A lone histidine sat in a helix of the target, on a surface of acidic and aliphatic side chains. The target was a DUF1707 domain-containing protein from Synechococcaceae cyanobacterium SM2_3_1, possibly a single domain of it, and the binder was an antibody Fv. However plausible, all structures and binding effects described here were computed, not measured.

Target sequence: MDIASVRAIVDRALADGKLTAAEHDEIEAAILADGVVTVEEMELLESIAEQVRQGQIELIGPDGRPV

Starting design: VH: QVQLQESGPGLVAPSQSLSITCTVSGFSRTSSSVNWVRQPPGKGLEWLGMIWNPVRMYYNSALKSRLSISKDNSKSQVFLKMNSLHTDDTARYYCARTYFFIIKYWGQGTTLTVSS VL: DIVLTQSPASLSASVGETVTITCRASGNMRSYMAWYQQKQGKSPQLLVYYAYYRGDGVPSRFSGSGSGTQYSLKINSLQPEDFGSYYCQHHLNFPLTFGGGTKLEIK

Predicted structure:
Amino acid sequence: MDIASVRAIVDRALADGKLTAAEHDEIEAAILADGVVTVEEMELLESIAEQVRQGQIELIGPDGRPV
Amino acid sequence: QVQLQESGPGLVAPSQSLSITCTVSGFSRTSSSVNWVRQPPGKGLEWLGMIWNPVRMYYNSALKSRLSISKDNSKSQVFLKMNSLHTDDTARYYCARTYFFIIKYWGQGTTLTVSS
Amino acid sequence: DIVLTQSPASLSASVGETVTITCRASGNMRSYMAWYQQKQGKSPQLLVYYAYYRGDGVPSRFSGSGSGTQYSLKINSLQPEDFGSYYCQHHLNFPLTFGGGTKLEIK
Repeated sequence: MDIASVRAIVDRALADGKLTAAEHDEIEAAILADGVVTVEEMELLESIAEQVRQGQIELIGPDGRPV
Repeated sequence: QVQLQESGPGLVAPSQSLSITCTVSGFSRTSSSVNWVRQPPGKGLEWLGMIWNPVRMYYNSALKSRLSISKDNSKSQVFLKMNSLHTDDTARYYCARTYFFIIKYWGQGTTLTVSS
Repeated sequence: DIVLTQSPASLSASVGETVTITCRASGNMRSYMAWYQQKQGKSPQLLVYYAYYRGDGVPSRFSGSGSGTQYSLKINSLQPEDFGSYYCQHHLNFPLTFGGGTKLEIK
């Protein structure tokens, strides 16, 4: 899965303001698909972290509750 | 519920090698990153390393020459290996699972004593 | 590597008091700071992440603050179950590091 596909997952999560454990698993699976984590993929993950820090995205744990 | 369980040898002689296994179970279906953290008796927490995927690992800078972290996804297991043990490596060893780059879920830990 | 310096190393307080624990970082953490509570004989538990957000189930008497190199954990109206050790930990970059810890004891 390429970086554009990861961005689409992020855009979907941003639309409802929540990043669920399932979405996290999808992002991780996409990044790990070829066994290599690129600089671009790390930068995307850092951007997600920044959106959480700024309050744009709420993290939802595997039990459906906030982290 | 996410659960992690560490298992290890308990007692090891100096200069030998350590192998500790972390077994992961619960809600998650996938290979979220796993961290190793240790705590010597009466002392603070020390991060040892993290495995992100089969080919991406990060290690404590001071210990990296002695450490190796690997995983077996078919058994939901992560392994910590440490060579050239000394008595200062006596500690409780935890594995812990990260969600969204946050270390959230911890095992109960397993004690390693390095003693002759 | 980022060095996290916690203060105080130990603290005695009574139930009902308000205490503040601090964590100074050797570089700008951009609020990528977490706090953990560890009760005697137990595994650490997440209290705060990204400096400000409480983990699920964490009572509102716990609050995190700070930015840059200076971070704090405040505990309002201490309860008996709050006594134990507290650690800051940054999650900005690798390697991750913990502060030296703060032991909070009942007076």

Residues of the heavy and light chains are marked HC and LC, and numbered sequentially along each chain.

## Variant 1

Predicted binding fell after mutation of HC Phe100 to Trp, LC Tyr32 to Trp and LC Tyr49 to Arg. Neither the starting design nor this variant could be placed reliably on the target, so no contacts explained the difference.

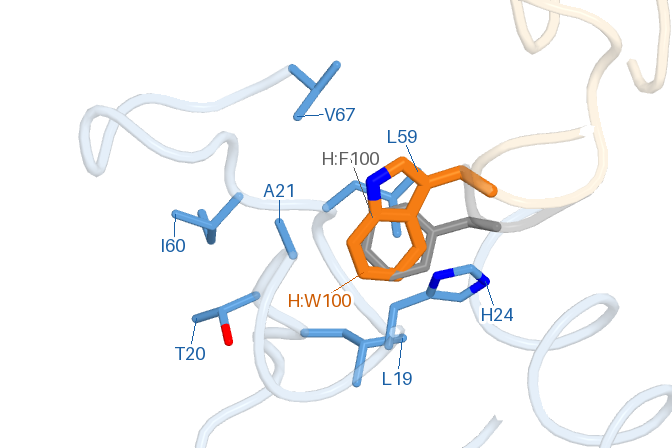
HC Phe100 to Trp near target Leu19, His24 and Leu59, with the old side chain gray, the new one orange and target residues blue. The close-ups each come from a single predicted structure, whose polar contacts are dashed; some don't hold up in repeat predictions, and the text doesn't count them.

## Variant 2

Against the starting design, LC Tyr52 to Asp with LC Tyr53 to Val won by a wide margin on predicted binding. A defined pose emerged, in which these CDR-L2 residues met a target helix: LC Val53 packed against target Val52 and Arg53, while LC Asp52 grazed the arginine. Smaller side chains may have let the loop approach, with the acid complementing the positive charge. Both mutations were carried forward.

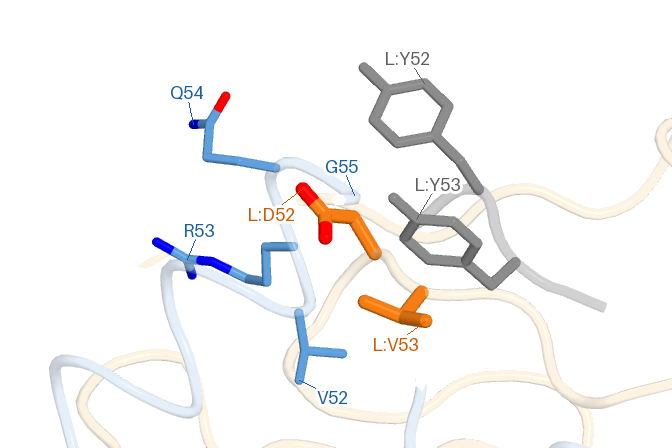
LC Tyr52 to Asp and Tyr53 to Val beside target Val52 and Arg53.

## Variant 3

HC Phe27 to Glu with LC Tyr50 to Arg was predicted to weaken binding greatly, leaving no reliable pose. The CDR-H1 phenylalanine had rested on target Pro62, and the CDR-L2 tyrosine on target Ala49, Val52, Arg53 and Leu59. Charges probably suited these largely nonpolar contacts poorly, especially an arginine beside another arginine.

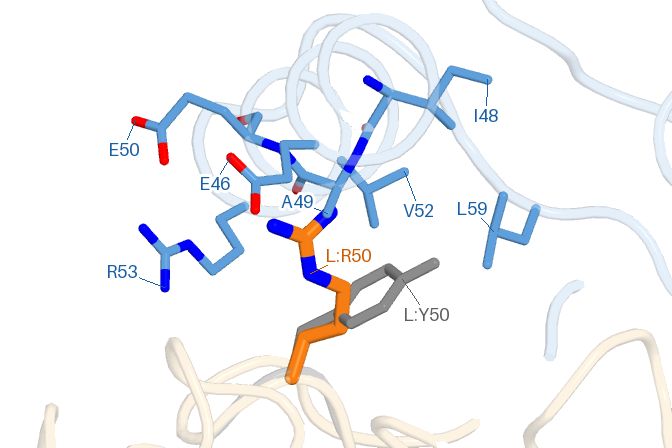
LC Tyr50 to Arg, overlaid on the earlier pose, near target Ala49, Val52, Arg53 and Leu59.

## Variant 4

The computed outcome of HC Phe101 to Ser with LC Asp56 to Ile was a large loss of binding, with the pose left uncertain. In CDR-H3, the phenylalanine had packed against target Leu32. In CDR-L2, the aspartate had formed a salt bridge with target Arg65, touched Pro66 and shared a backbone hydrogen bond with Val67. Serine offered little hydrophobic surface and isoleucine no charge, but their effects could not be separated.

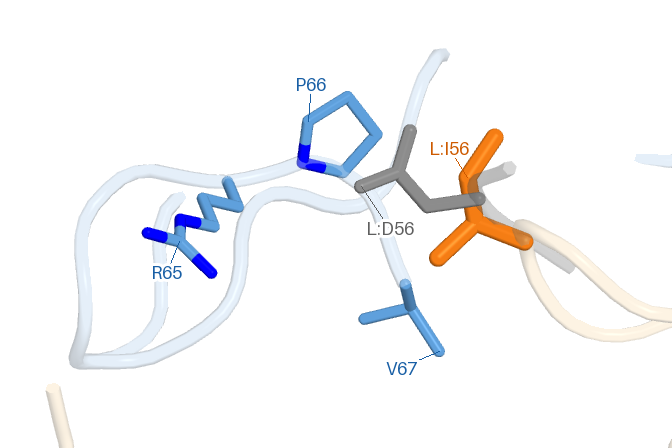
LC Asp56 to Ile beside target Arg65, Pro66 and Val67.

## Variant 5

Once HC Phe100 became Ile and LC Tyr50 became Val, the modelled interaction was severely undermined and lost its defined pose. HC Phe100, in CDR-H3, had packed against target Leu19, His24 and Leu59, with a backbone hydrogen bond to the histidine. Both replacements were hydrophobic, suggesting that at least one position also needed the reach or flat face of a ring.

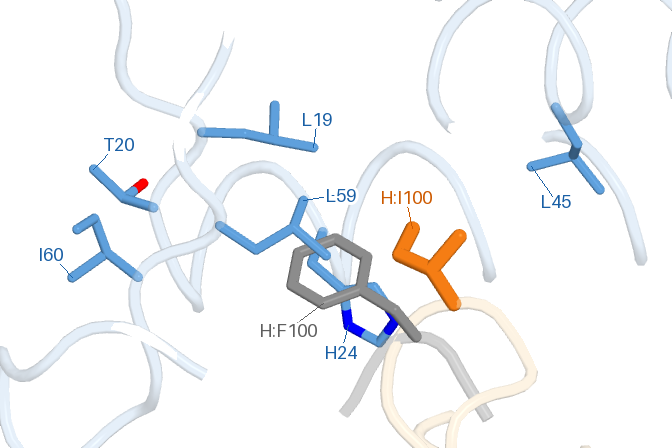
HC Phe100 to Ile among target Leu19, His24, Leu45 and Leu59.

## Variant 6

Predicted binding dropped sharply after LC Arg30 to Ser and LC Ser31 to Arg, and no dependable pose remained. The original CDR-L1 arginine had formed a salt bridge with target Glu46, while the serine had brushed target Arg53. The swap preserved net charge but may have moved it from an acidic partner toward a basic one.

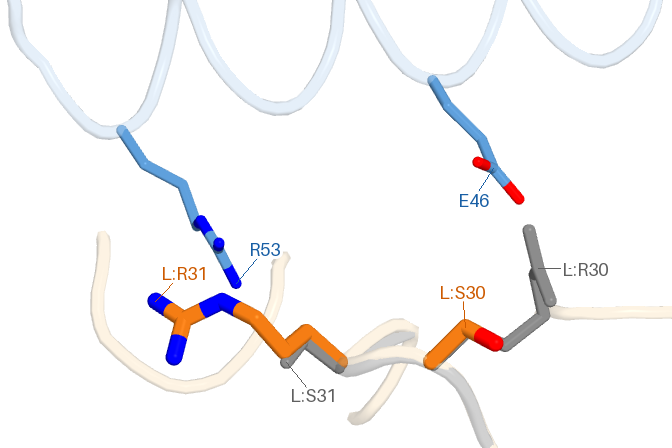
LC Arg30 to Ser and Ser31 to Arg, overlaid on the earlier pose, with target Glu46 and Arg53.

## Variant 7

Against the running best, HC Arg56 to Tyr with HC Ile102 to Gln lost heavily on predicted binding and could not be positioned reliably. The CDR-H2 arginine had hydrogen-bonded to the backbone of target Leu32 and Ala33, at a helix end where exposed carbonyls welcome a positive donor. The CDR-H3 isoleucine had only skimmed target Leu59 and Val67. Either the lost bonds or the added polarity could have been responsible.

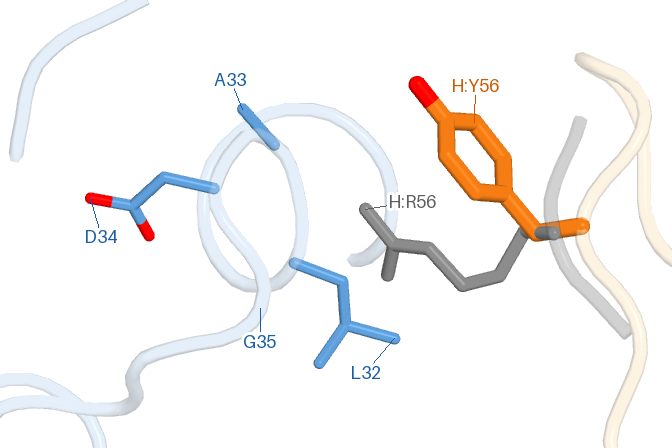
HC Arg56 to Tyr, overlaid on the earlier pose, near target Leu32 to Gly35.

## Variant 8

HC Phe100 to His with HC Ile102 to Asn was predicted to weaken binding substantially, again without a trustworthy pose. Both mutations put polar groups where nonpolar side chains had met target Leu59 and its surroundings. Histidine retained a ring, but burying it and the amide probably carried a desolvation cost.

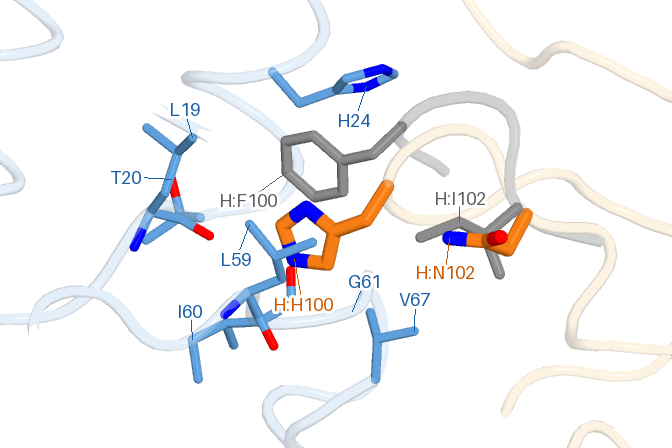
HC Phe100 to His and Ile102 to Asn, overlaid on the earlier pose, near target Leu19, His24, Leu59 and Val67.

## Variant 9

The outcome of LC Ser31 to His with LC Asp56 to Arg was no real change in predicted binding, and neither was kept. The histidine packed more fully against target Arg53. LC Arg56 traded the salt bridge with target Arg65 for one with Asp63 and hydrogen-bonded to the Pro66 backbone, but lay close to the like charge of Arg65. Its backbone bond to target Val67 survived, while HC Arg56 lost its bond to target Ala33. Gains and losses apparently balanced.

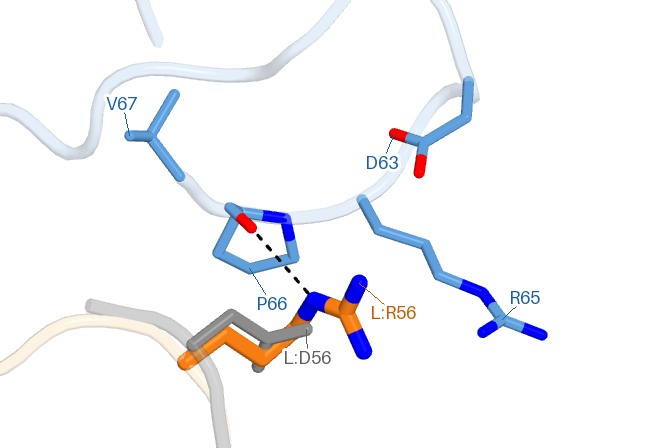
LC Asp56 to Arg with target Asp63, Arg65, Pro66 and Val67.

## Variant 10

Once HC Ile102 became Lys and LC Tyr49 became Gly, the computed interaction was much weaker and its geometry uncertain. The framework tyrosine had packed against target Leu59 and Val67, which the isoleucine also grazed. Removing the ring and adding a charge plausibly spoiled this shared hydrophobic patch.

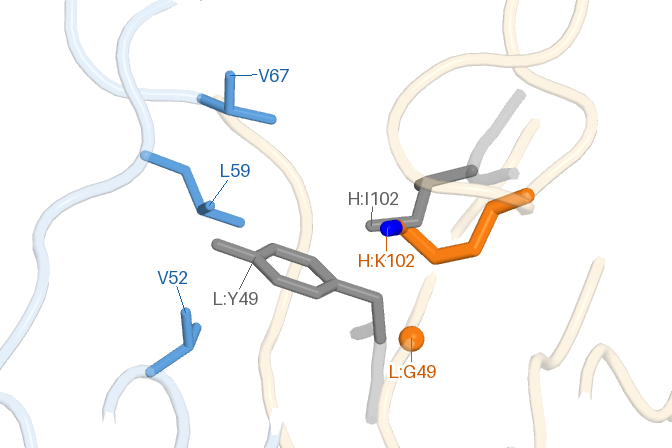
LC Tyr49 to Gly and HC Ile102 to Lys near target Val52, Leu59 and Val67.

## Variant 11

Predicted binding improved after HC Tyr99 to Glu and LC Tyr32 to Trp, and both were carried forward. In CDR-L1, the tyrosine had only brushed target Leu45, Glu46 and Ala49, whereas the larger indole packed against Met42, Leu45 and Glu46. In CDR-H3, the glutamate kept contact with target His24 and Pro62, but lost Ala21 and lay near the like-charged Asp25. HC Arg56, Phe100 and Phe101 gained packing on target Gly35, Ile48 and Glu28, respectively. Closer packing offered a likely explanation, although the same tryptophan had not rescued the first variant.

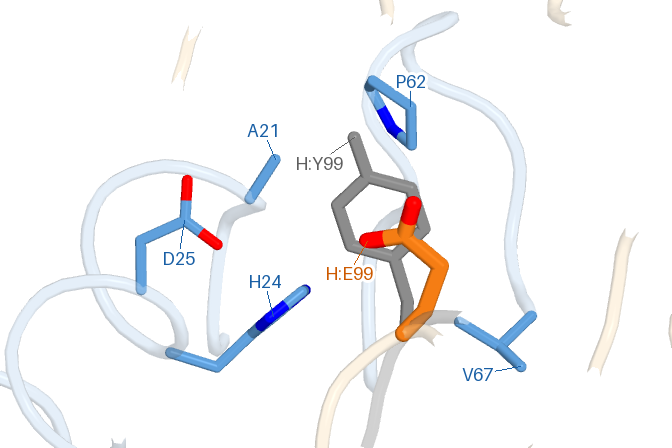
HC Tyr99 to Glu near target Ala21, His24, Asp25 and Pro62.

## Variant 12

Against the running best, HC Trp52 to Ser, LC Ala51 to Ile and LC His91 to Asn together won decisively on predicted binding. The CDR-H2 tryptophan had packed against target Glu28, Ala29 and Leu32, whereas serine merely grazed Leu32. The CDR-L2 isoleucine reached target Arg53, unlike the alanine, and LC position 91 made no stable contact in either form.

LC Ser31 and Trp32 gained hydrogen bonds to target Glu46, replacing its salt bridge with LC Arg30 and its packing with the indole. HC Arg56 lost its bond to the target Leu32 backbone. Removing bulk may have let the interface settle differently, though no mutation was isolated. All three were retained.

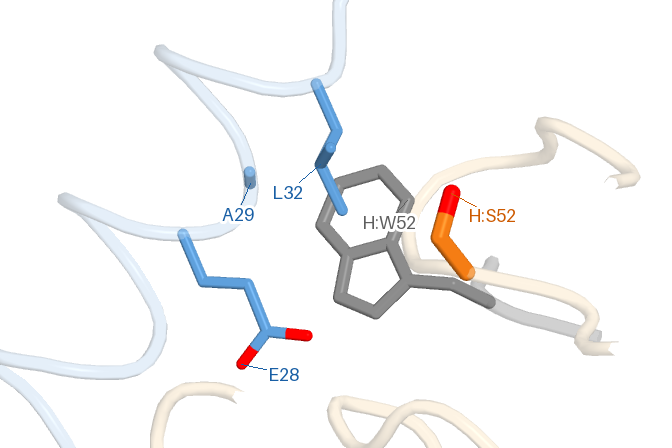
HC Trp52 to Ser beside target Glu28, Ala29 and Leu32.

## Variant 13

HC Tyr58 to Phe, HC Ile102 to Gly and LC Asp52 to Ser were together predicted to weaken binding. The CDR-H2 phenylalanine packed more closely on target Leu32 and Gly35, but glycine gave up the light contact with target Leu59 and Val67, and CDR-H3 contacts rearranged. LC Asp52 had by then formed a salt bridge with target Arg53, which serine could not supply. These losses presumably outweighed the added packing.

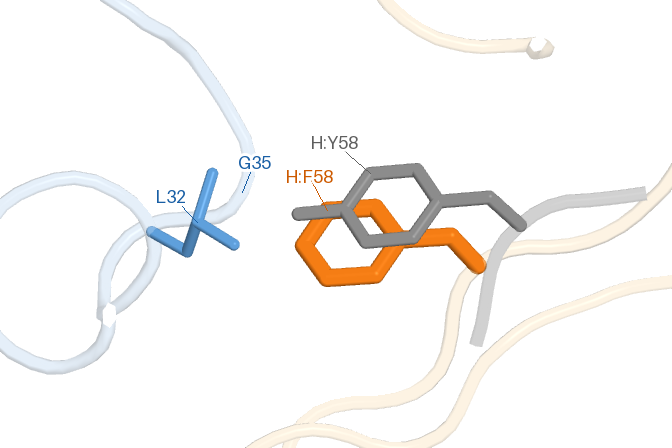
HC Tyr58 to Phe beside target Leu32 and Gly35.

## Variant 14

The computed outcome of HC Phe100 to Met, LC Tyr49 to Pro and LC Asn93 to Asp was a large loss of binding. The pose shifted. The phenylalanine had contacted target His24, Ile27, Leu45, Ile48 and Leu59, whereas methionine met only Ile48 and Val52. Proline lost the tyrosine's packing on target Val67, and the CDR-L3 aspartate lost a faint contact with target Met42. New contacts around target Leu32 and Ala33 evidently did not compensate.

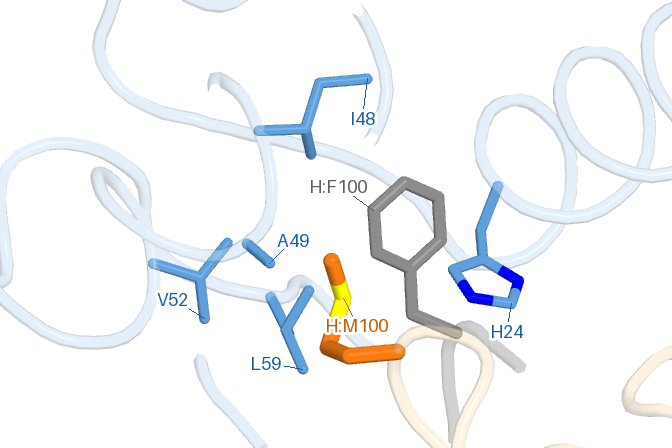
HC Phe100 to Met, with the old binder overlaid on the new pose, near target His24, Ile48, Val52 and Leu59.

## Variant 15

Once HC Pro54 became Gln and LC Asp56 became Tyr, the modelled interaction remained about as strong as in the running best, and neither was adopted. The CDR-H2 glutamine packed against target Ala29, which proline had grazed. The aspartate no longer formed a salt bridge in the running best, and tyrosine reproduced its packing on target Arg65 and Pro66 and its backbone bond to Val67. That bond required no particular side chain, which may explain the tolerance.

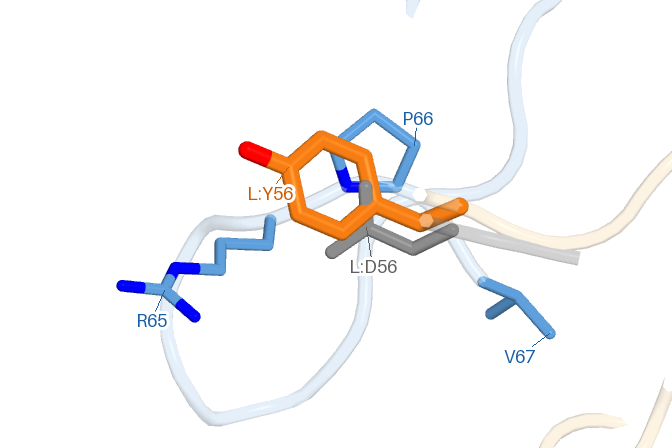
LC Asp56 to Tyr beside target Arg65, Pro66 and Val67.

## What the predictions favored

Variant 12 was the best design overall, with a confidently modelled interface and far stronger predicted binding than the start. It carried HC Ser52 and Glu99, and LC Trp32, Ile51, Asp52, Val53 and Asn91.

Final design: VH: QVQLQESGPGLVAPSQSLSITCTVSGFSRTSSSVNWVRQPPGKGLEWLGMISNPVRMYYNSALKSRLSISKDNSKSQVFLKMNSLHTDDTARYYCARTEFFIIKYWGQGTTLTVSS VL: DIVLTQSPASLSASVGETVTITCRASGNMRSWMAWYQQKQGKSPQLLVYYIDVRGDGVPSRFSGSGSGTQYSLKINSLQPEDFGSYYCQHNLNFPLTFGGGTKLEIK

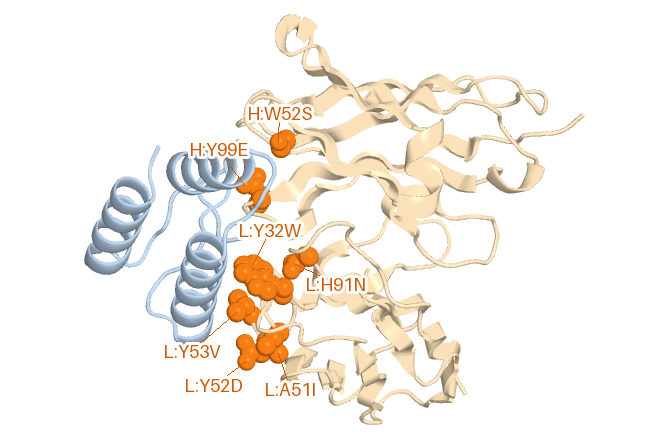
The final complex, with the target pale blue, the binder pale orange and side chains differing from the start as orange spheres.

Because mutations were always combined, preferences at individual positions remained inferences. The predictions favored an aromatic center: HC Phe100 against target His24 and the surrounding aliphatic residues, HC Phe101 against target Leu32 and Leu45, LC Tyr50 against target Ala49, Val52 and Leu59, and LC Tyr49 against target Val67. Every variant replacing one of these rings fared worse, as did every one replacing HC Ile102.

Around that center, they favored an acid at LC 52 and aliphatic side chains at LC 51 and 53 for target Arg53, hydrogen bonding from LC Ser31 and Trp32 to target Glu46, and a small residue at HC 52. Arginines suited LC 30, finally paired with target Glu43, and HC 56, beside target Asp34 and Gly35. LC 56 appeared permissive while its backbone bond persisted. The changes to avoid were shrinking the central rings, placing polar or charged groups against the hydrophobic patch, and moving positive charge toward target Arg53.